# Side-chain swaps in a minibinder against a UPF0102 protein

The target is UPF0102 protein HMPREF9999_00244, from Prevotellaceae.

Target sequence: MSSHNILGHLGEDFACSFLLRQDYHILARNWRCYPYELDIVADDWGELVFVEVKTRTSDEWSDPAAAVDRHKREHLSLAARAYMRQQQVGDVPFRFDIIALVGSAPPFEIVHYKNAFPLELPQRFHPKNPADELFF

Starting binder sequence: EFVKLTPAERALLNFMKREPERGKPVLDAAERWARENAPELLPLVAAMVEASKRGGESFPALFRETVLELRAA

Backbone model:
Amino acid sequence: MSSHNILGHLGEDFACSFLLRQDYHILARNWRCYPYELDIVADDWGELVFVEVKTRTSDEWSDPAAAVDRHKREHLSLAARAYMRQQQVGDVPFRFDIIALVGSAPPFEIVHYKNAFPLELPQRFHPKNPADELFF
Amino acid sequence: EFVKLTPAERALLNFMKREPERGKPVLDAAERWARENAPELLPLVAAMVEASKRGGESFPALFRETVLELRAA
């Protein structure tokens, strides 16, 4: 097992503990519905929160949106849609957060970027069925 | 499981979220708010008051669990 995989696990555990101390309810960790993945899905006072966890050994980021590129943001938007469809929850407030962790091991320095980026569906998104437009 | 709230339930939750003091003061404020704005939620507030006597839960958890309990009844 690589040190990178271990660091990723430690980072996600640390992020979940941080959210629990902030009164979030954790709904899912490492949620997968091929081809989609979500690191943490949480409930923040009735708002559905999709959290991407980024772990770095240094604090080289100046902009949280830059930590997750456009392609990844689009993929996460599709993943969130898949999650909400699977859980049969639509028309609810939701947001995308980034938790940035700095360090090689716990305790990490942590920055929580709430509402880090908006819903960003791919520009070439073309519903093949009019019913598909009822989601989002 | 995420609990989808009615518009009235969400309005009450958002009101409680803004209350500066937790514990009994937020529940007293919630009762007053519900009496003035959403009387149909008074049973939910009463149930939260009873559930709060058990202790140990955050208010988001208390709210969520109480909504689930009332829907199951």
């Amino acid at each position: 097992m690589s040190s990178h995989n271990i660091l990723g696990h430690l980072g996600e555990d640390f992020a979940c503990s941080f959210l629990l101390r902030q009164d979030y309810h954790i709904l899912a960790r490492n949620w997968r519905c091929y081809p989609y993945e979500l690191d943490i899905v949480a409930d923040d006072w009735g708002e559905l929160v999709f959290v991407e966890v980024k772990t770095r050994t240094s604090d080289e980021w100046s902009d949280p949106a830059a930590a997750v590129d456009r392609h990844k943001r689009e993929h996460l938007s599709l993943a969130a849609r898949a999650y909400m469809r699977q859980q049969q929850v639509g028309d609810v407030p939701f947001r995308f957060d980034i938790i940035a962790l700095v360090g090689s091991a716990p305790p990490f320095e942590i920055v929580h970027y709430k509402n880090a980026f908006p819903l960003e569906l791919p520009q070439r998104f073309h519903p093949k069925n009019p019913a598909d437009e009822l989601f989002f | 499981e995420f609990v989808k709230l009615t518009p009235a339930e969400r309005a009450l939750l958002n009101f409680m979220k803004r209350e500066p003091e937790r514990g009994k003061p937020v529940l007293d404020a919630a009762e007053r708010w519900a009496r003035e704005n959403a009387p149909e939620l008074l049973p939910l507030v009463a149930a939260m008051v009873e559930a709060s006597k058990r202790g140990g839960e955050s208010f988001p958890a208390l709210f969520r669990e109480t909504v689930l309990e009332l829907r199951a009844a």

Every structure and every shift in binding described here comes from computation, with nothing measured in a laboratory.

1. In the starting binder, Lys4 hydrogen-bonds to the backbone of target Gly90 and rests on Val92, while Lys17 lies against target Trp45. What happens on swapping Lys4 to Glu and Lys17 to Gln? The variant is predicted to bind far more weakly, so the start remains the current lead. No reliable binding geometry emerges. Losing positive charge near a site with several acidic residues may be responsible, though the swaps cannot be judged separately.

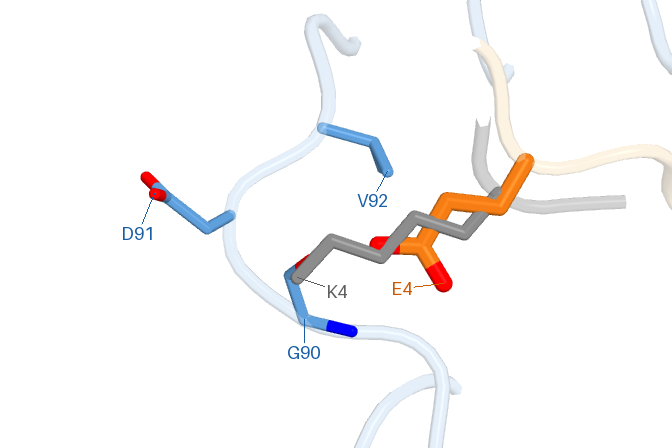
Lys4 to Glu near target Gly90, Asp91 and Val92, with the old side chain gray, the new one orange and target residues blue. The close-ups each come from a single predicted structure, whose polar contacts are dashed; only those that persist from model to model count as bonds in the text.

2. Binder Phe2, in the N-terminal loop, nestles among target Leu27, Asp43, Gly46, Glu47, Leu48, Val89 and Val92. How does Phe2 to Val fare? This swap is predicted to be very harmful, and the binder cannot be placed with confidence. Valine is hydrophobic too, but probably too short to fill this largely nonpolar patch.

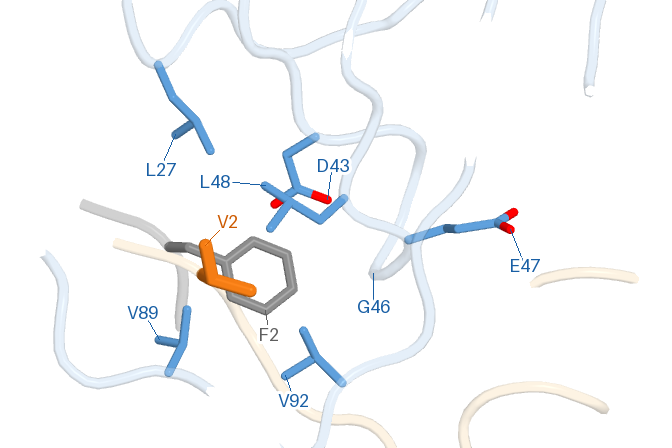
Phe2 to Val among target residues including Leu27, Leu48, Val89 and Val92.

3. Leu13, on the binder's first helix, leans on target Trp45. What does Leu13 to Phe do? The result is expected to be a much weaker binder, with no dependable pose. Aromatic rings can stack well, but the space beside this tryptophan may suit only a smaller side chain.

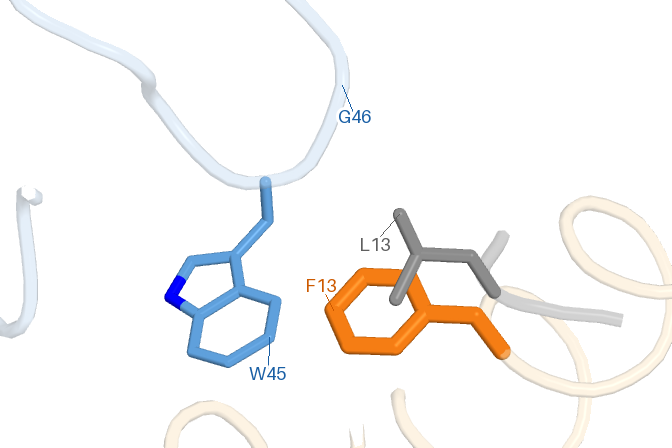
Leu13 to Phe beside target Trp45 and Gly46.

4. On the same helix, Arg10 hydrogen-bonds to the backbone of target Gly46 and touches Pro93. What if Arg10 to Glu accompanies Leu13 to Val at the Trp45 contact? The pair is predicted to be harmless but no improvement, and is not kept. Val13 still meets Trp45, while Glu10 only grazes Pro93 and binder Arg22 leaves Trp45. New contacts may compensate: the backbone of binder Val3 hydrogen-bonds to target Asp43, and binder Leu5 reaches Gly46.

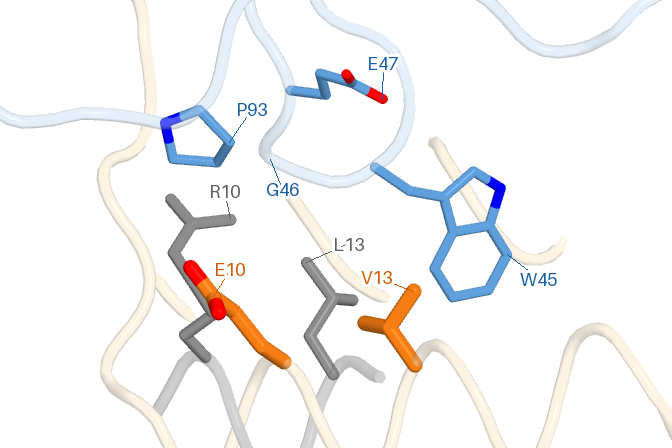
Arg10 to Glu and Leu13 to Val, with target Trp45, Gly46, Glu47 and Pro93.

5. Binder Lys4 contacts target Gly90 and Val92, and Lys17 contacts target Trp45. What follows from Lys4 to Asn with Lys17 to Arg? This variant is predicted to bind far more tightly and becomes the current lead. Arg17 keeps the Trp45 contact and adds a salt bridge to target Asp44, despite the like charge of target Arg95 nearby. Asn4 only brushes target Gln88, Gly90 and Val92, and binder Arg22 and Pro60 lose Trp45 and target Asp23, respectively. The salt bridge is a plausible source of the gain, but neither swap is tested alone.

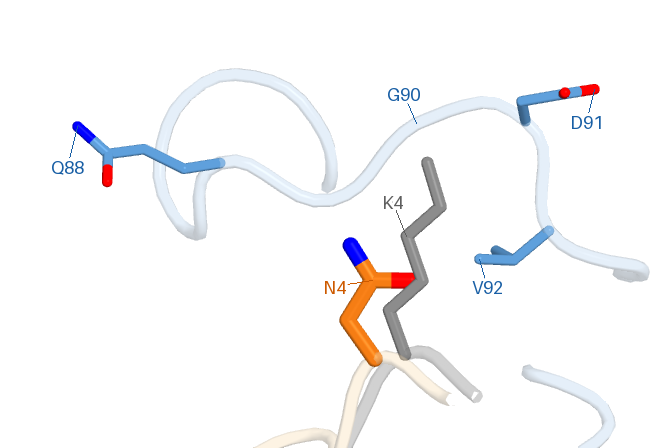
Lys4 to Asn beside target Gln88, Gly90, Asp91 and Val92.

6. In the current lead, Arg17 engages target Asp44 and Trp45, and Arg64, on the fourth helix, lies against target His25 and hydrogen-bonds to it. How do Arg17 to Phe and Arg64 to Asn affect binding? Together they are predicted to destabilize the complex severely, leaving no trustworthy pose. Phenylalanine cannot form the salt bridge, and asparagine may fall short of His25.

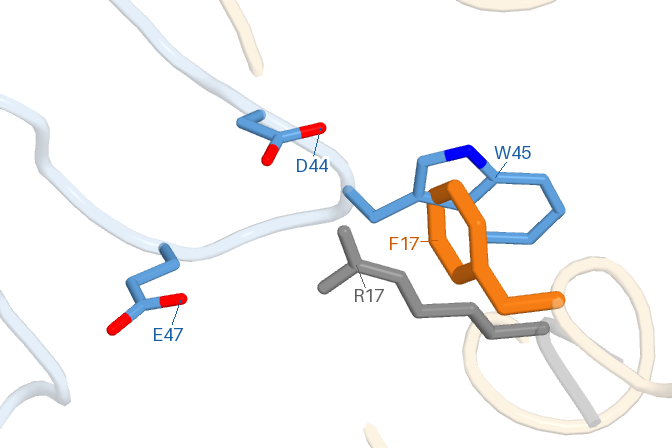
Arg17 to Phe, overlaid on the earlier pose, with target Asp44, Trp45 and Glu47.

7. What if those same arginines, the partners of target Asp44, Trp45 and His25, undergo Arg17 to Glu and Arg64 to Ser? A much weaker binder is expected, and its placement is uncertain. Glutamate would probably repel Asp44, while serine offers little reach toward His25. Either could account for the loss.

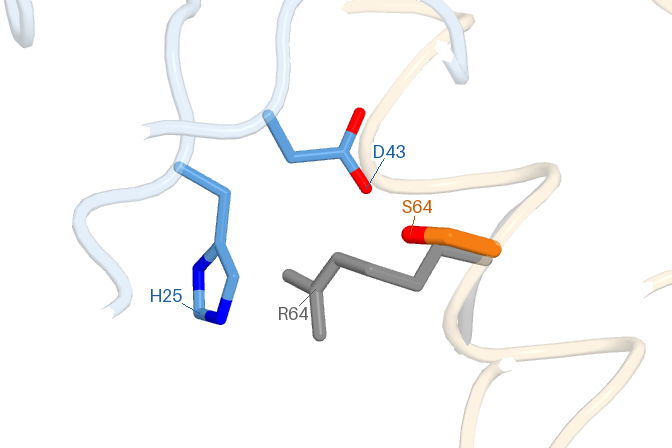
Arg64 to Ser, overlaid on the earlier pose, with target His25 and Asp43.

8. Glu1, at the binder's tip, skims target Leu27 and Gln87, while Arg10 bonds to the target's Gly46 backbone and touches Pro93. What comes of Glu1 to Lys with Arg10 to Leu? The combination is predicted to be very harmful. Lys1 keeps the same faint contacts, Leu10 only grazes target Trp45 and Gly46, and binder Phe59 loses its contact with Trp45. The missing hydrogen bond may contribute, but variant 4 tolerates its loss, so it is not a full explanation.

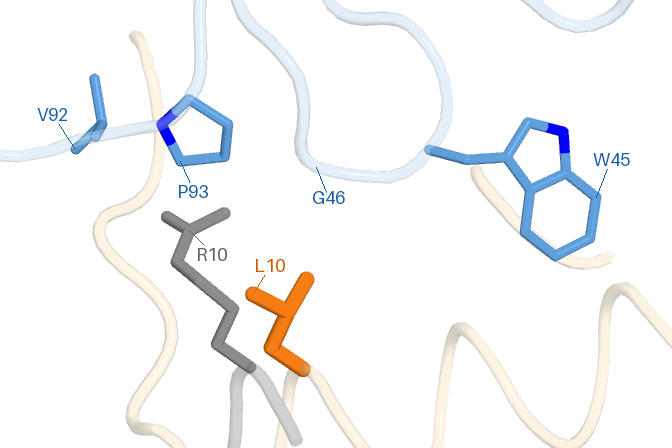
Arg10 to Leu near target Trp45, Gly46, Val92 and Pro93.

9. Binder Asn4 lightly touches the target loop around Gly90, and Arg17 pairs with target Asp44 beside Trp45. How does the binder respond to Asn4 to Leu and Arg17 to Ile? It is predicted to bind much more weakly, and no convincing complex appears. Neither new side chain can hydrogen-bond, which probably makes them poor partners for an exposed backbone and a carboxylate.

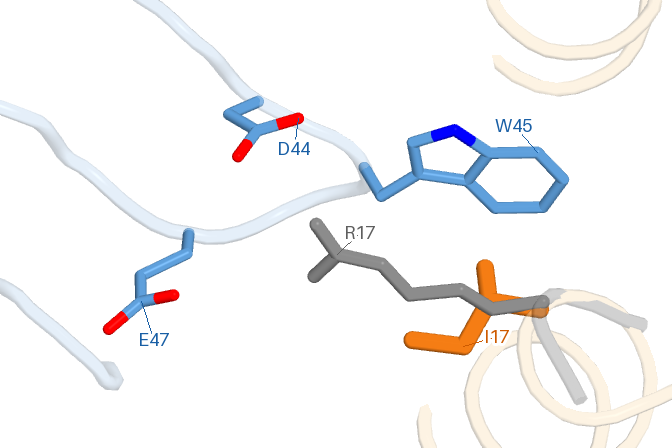
Arg17 to Ile, overlaid on the earlier pose, with target Asp44, Trp45 and Glu47.

10. Ser58, in a binder loop, sits against target Asp23, and Pro60, on the fourth helix, against target Trp45. What is the effect of Ser58 to Asn plus Pro60 to Lys? These swaps are predicted to destabilize the complex greatly. The pose is too uncertain to show new contacts, but larger side chains may crowd this corner, and lysine lacks proline's compact, rigid ring.

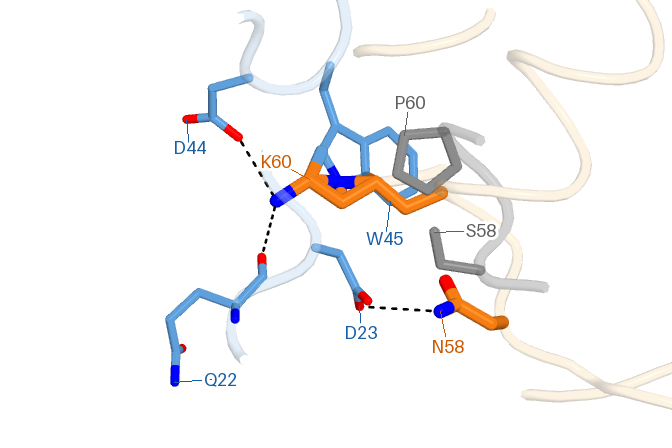
Pro60 to Lys and Ser58 to Asn, with target Gln22, Asp23, Asp44 and Trp45.

11. With binder Asn4 near target Gly90 and Pro60 on target Trp45, what do Asn4 to Ala and Pro60 to Ile bring? The variant is expected to be a far weaker binder and has no well-defined placement. Alanine removes a polar group, and branched isoleucine may fit the tryptophan less neatly than proline, but their shares of the loss are unknown.

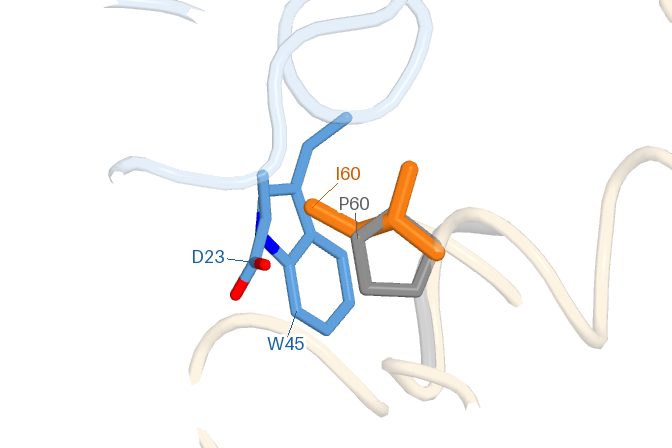
Pro60 to Ile, overlaid on the earlier pose, with target Asp23 and Trp45.

12. Phe2 of the current lead still sits among target Leu27, Leu48, Val89 and Val92. What does Phe2 to Ala do? Much weaker binding is predicted, with no reliable pose. As with valine, the likely cause is that a small side chain leaves the hydrophobic patch unfilled.

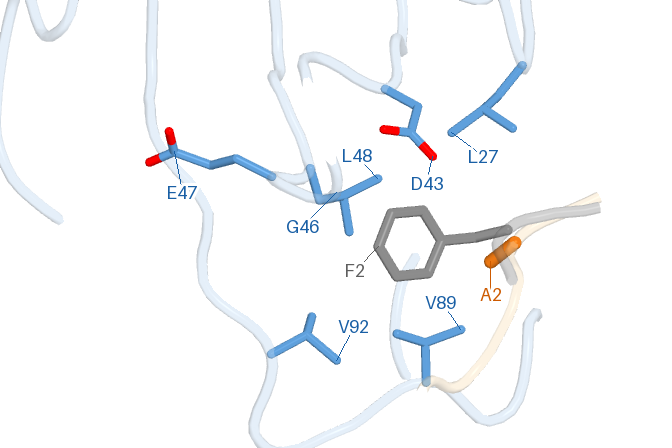
Phe2 to Ala, overlaid on the earlier pose, with target residues including Leu27, Leu48, Val89 and Val92.

13. Binder Arg64 both touches and hydrogen-bonds to target His25. How does Arg64 to His turn out? On its own, this swap is predicted to be very harmful, and the binder's position becomes uncertain. Histidine can form hydrogen bonds, but it probably lacks the length and flexibility needed here.

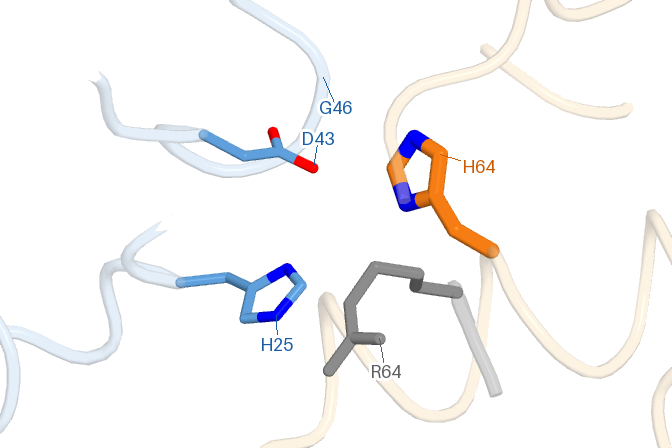
Arg64 to His near target His25, Asp43 and Gly46.

14. Binder Arg17 and Pro60 both touch target Trp45, and Arg17 also pairs with target Asp44. What about Arg17 to Pro with Pro60 to Val? The complex is predicted to be strongly destabilized. Pro17 scarcely reaches Trp45, although binder Arg18 takes over both that contact and the salt bridge. Val60 meets Trp45 and target Asp23, binder Ser58 leaves Asp23, and Asn4 settles on target Val92. These contacts do not explain so large a loss; proline may strain the first helix.

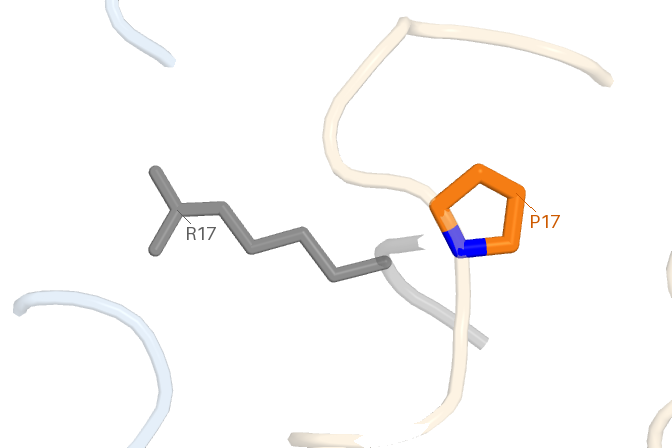
Arg17 to Pro, with the old binder laid onto the new pose and no target residue close enough to draw.

15. Pro20, on the binder's first helix, makes no consistent contact with the target. What results from Pro20 to His? The swap is predicted to be helpful, and this variant becomes the current lead, retaining Asn4 and Arg17. His20 lies against target Trp45, and Asn4 gains a hydrogen bond to the backbone of target Gly90. The new ring probably covers more of the tryptophan, and removing proline may also ease the helix.

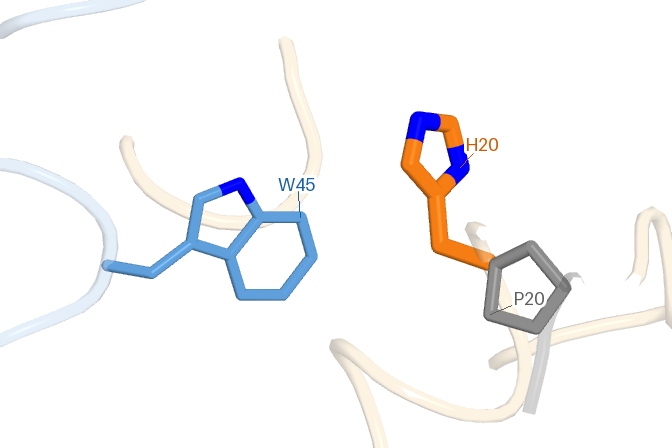
Pro20 to His beside target Trp45.

16. Binder Phe2 occupies the patch around target Leu27 and Leu48, and Asn4 now bonds to the backbone of target Gln88 and Gly90. How do Phe2 to Ala and Asn4 to Glu fare together? The variant is predicted to bind far more weakly. The binder shifts, with Ala2 against target Gln87 and Val89, and Glu4 bonding to the backbone of target Gly90 and Asp91 while touching Val92. Given variant 12, losing the phenyl ring could be enough to explain this.

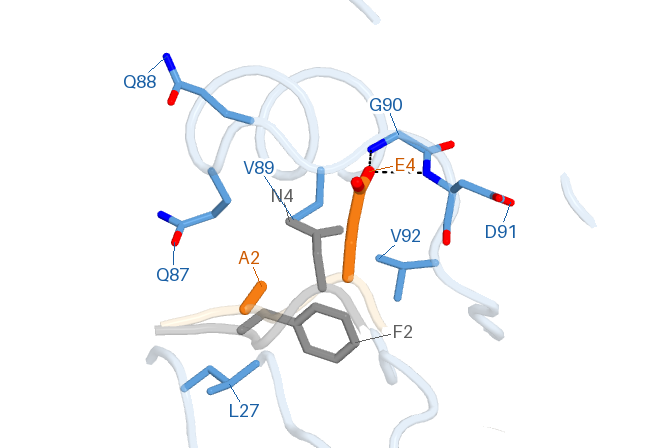
Phe2 to Ala and Asn4 to Glu, with target Leu27 and the stretch from Gln87 through Val92.

17. With binder Phe2 in the target's hydrophobic patch and Arg17 at target Asp44 and Trp45, what happens after Phe2 to Asn and Arg17 to Tyr? This is expected to be a much weaker binder. It docks differently: Asn2 grazes target Arg21 and Asp23, while Tyr17 touches target His25 and hydrogen-bonds to Asp43. Removing both the nonpolar anchor and the salt bridge probably leaves too little to hold the earlier orientation.

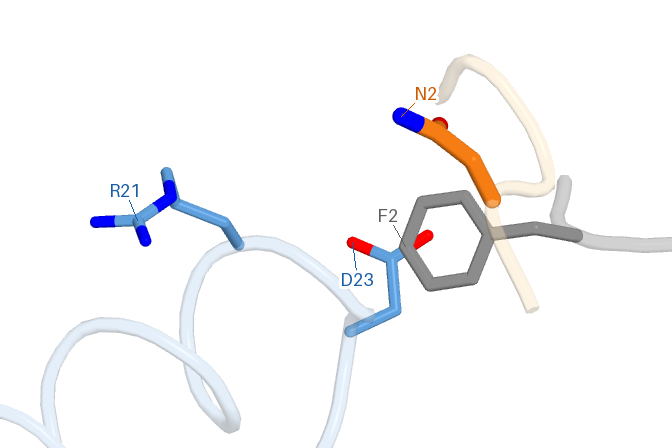
Phe2 to Asn near target Arg21 and Asp23, with the old binder laid onto the new pose.

18. Binder Glu1 makes only glancing contact with target Leu27. What does Glu1 to Tyr change? The swap is predicted to be harmless, with binding about the same, and the current lead stands. Tyr1 touches Leu27 just as lightly, which suggests that this terminal side chain contributes little.

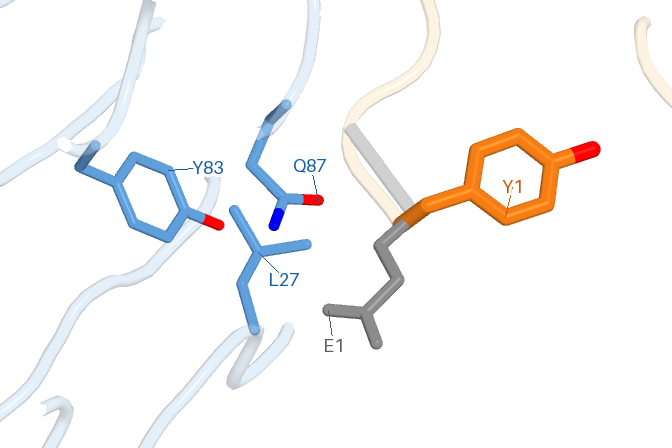
Glu1 to Tyr near target Leu27, Tyr83 and Gln87.

19. In the current lead, Arg64 still rests on target His25 and hydrogen-bonds to it. What is the effect of Arg64 to Ile? The variant is predicted to bind more weakly and is set aside. Ile64 has no lasting contact with the target, probably because it is too short and has no polar group to offer His25.

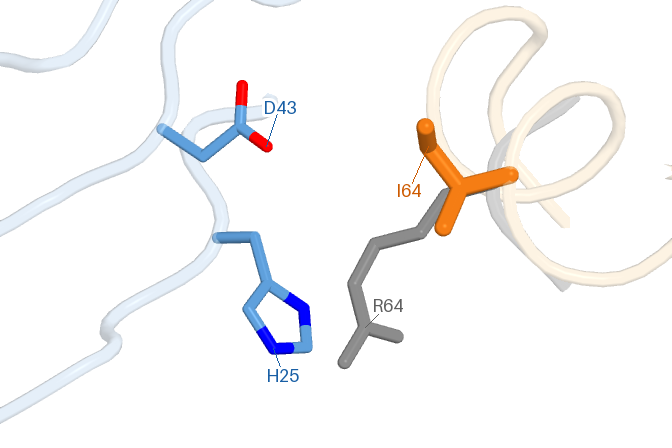
Arg64 to Ile near target His25 and Asp43.

The best design overall is variant 15, which carries Lys4 to Asn, Lys17 to Arg and Pro20 to His. It is predicted to bind far more tightly than the start, and its interface is modelled with confidence.

Final binder sequence: EFVNLTPAERALLNFMRREHERGKPVLDAAERWARENAPELLPLVAAMVEASKRGGESFPALFRETVLELRAA

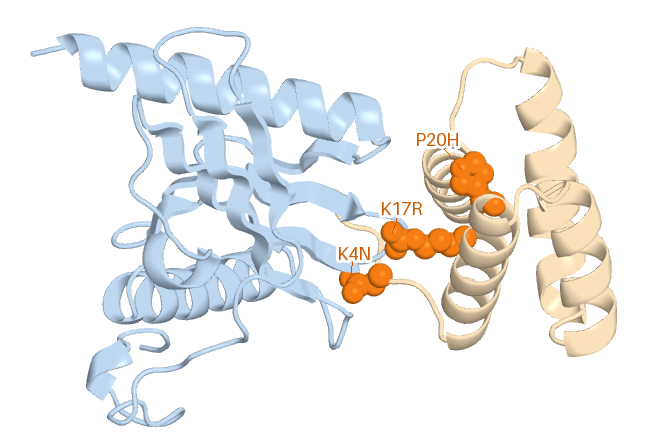
The whole final complex, with the target pale blue, the binder pale orange and side chains that differ from the start as orange spheres.

The predictions favor a binder that fills the target's Leu27, Leu48, Val89 and Val92 patch with a large hydrophobic ring, here Phe2, and surrounds target Trp45 with Leu13, Arg17, His20, Phe59 and Pro60. They also favor long, positively charged side chains at binder positions 17 and 64, where arginines reach target Asp44 and His25. Binder Asn4 and Arg10 add hydrogen bonds to the target's backbone, although Arg10 is dispensable in one combination.

The predictions argue against shrinking Phe2, enlarging Leu13 to phenylalanine, or replacing Arg64 with a shorter residue. They also disfavor neutral or acidic residues at position 17, acidic or nonpolar ones at position 4, and replacements for Pro60, though less certainly, since those swaps always come paired with another.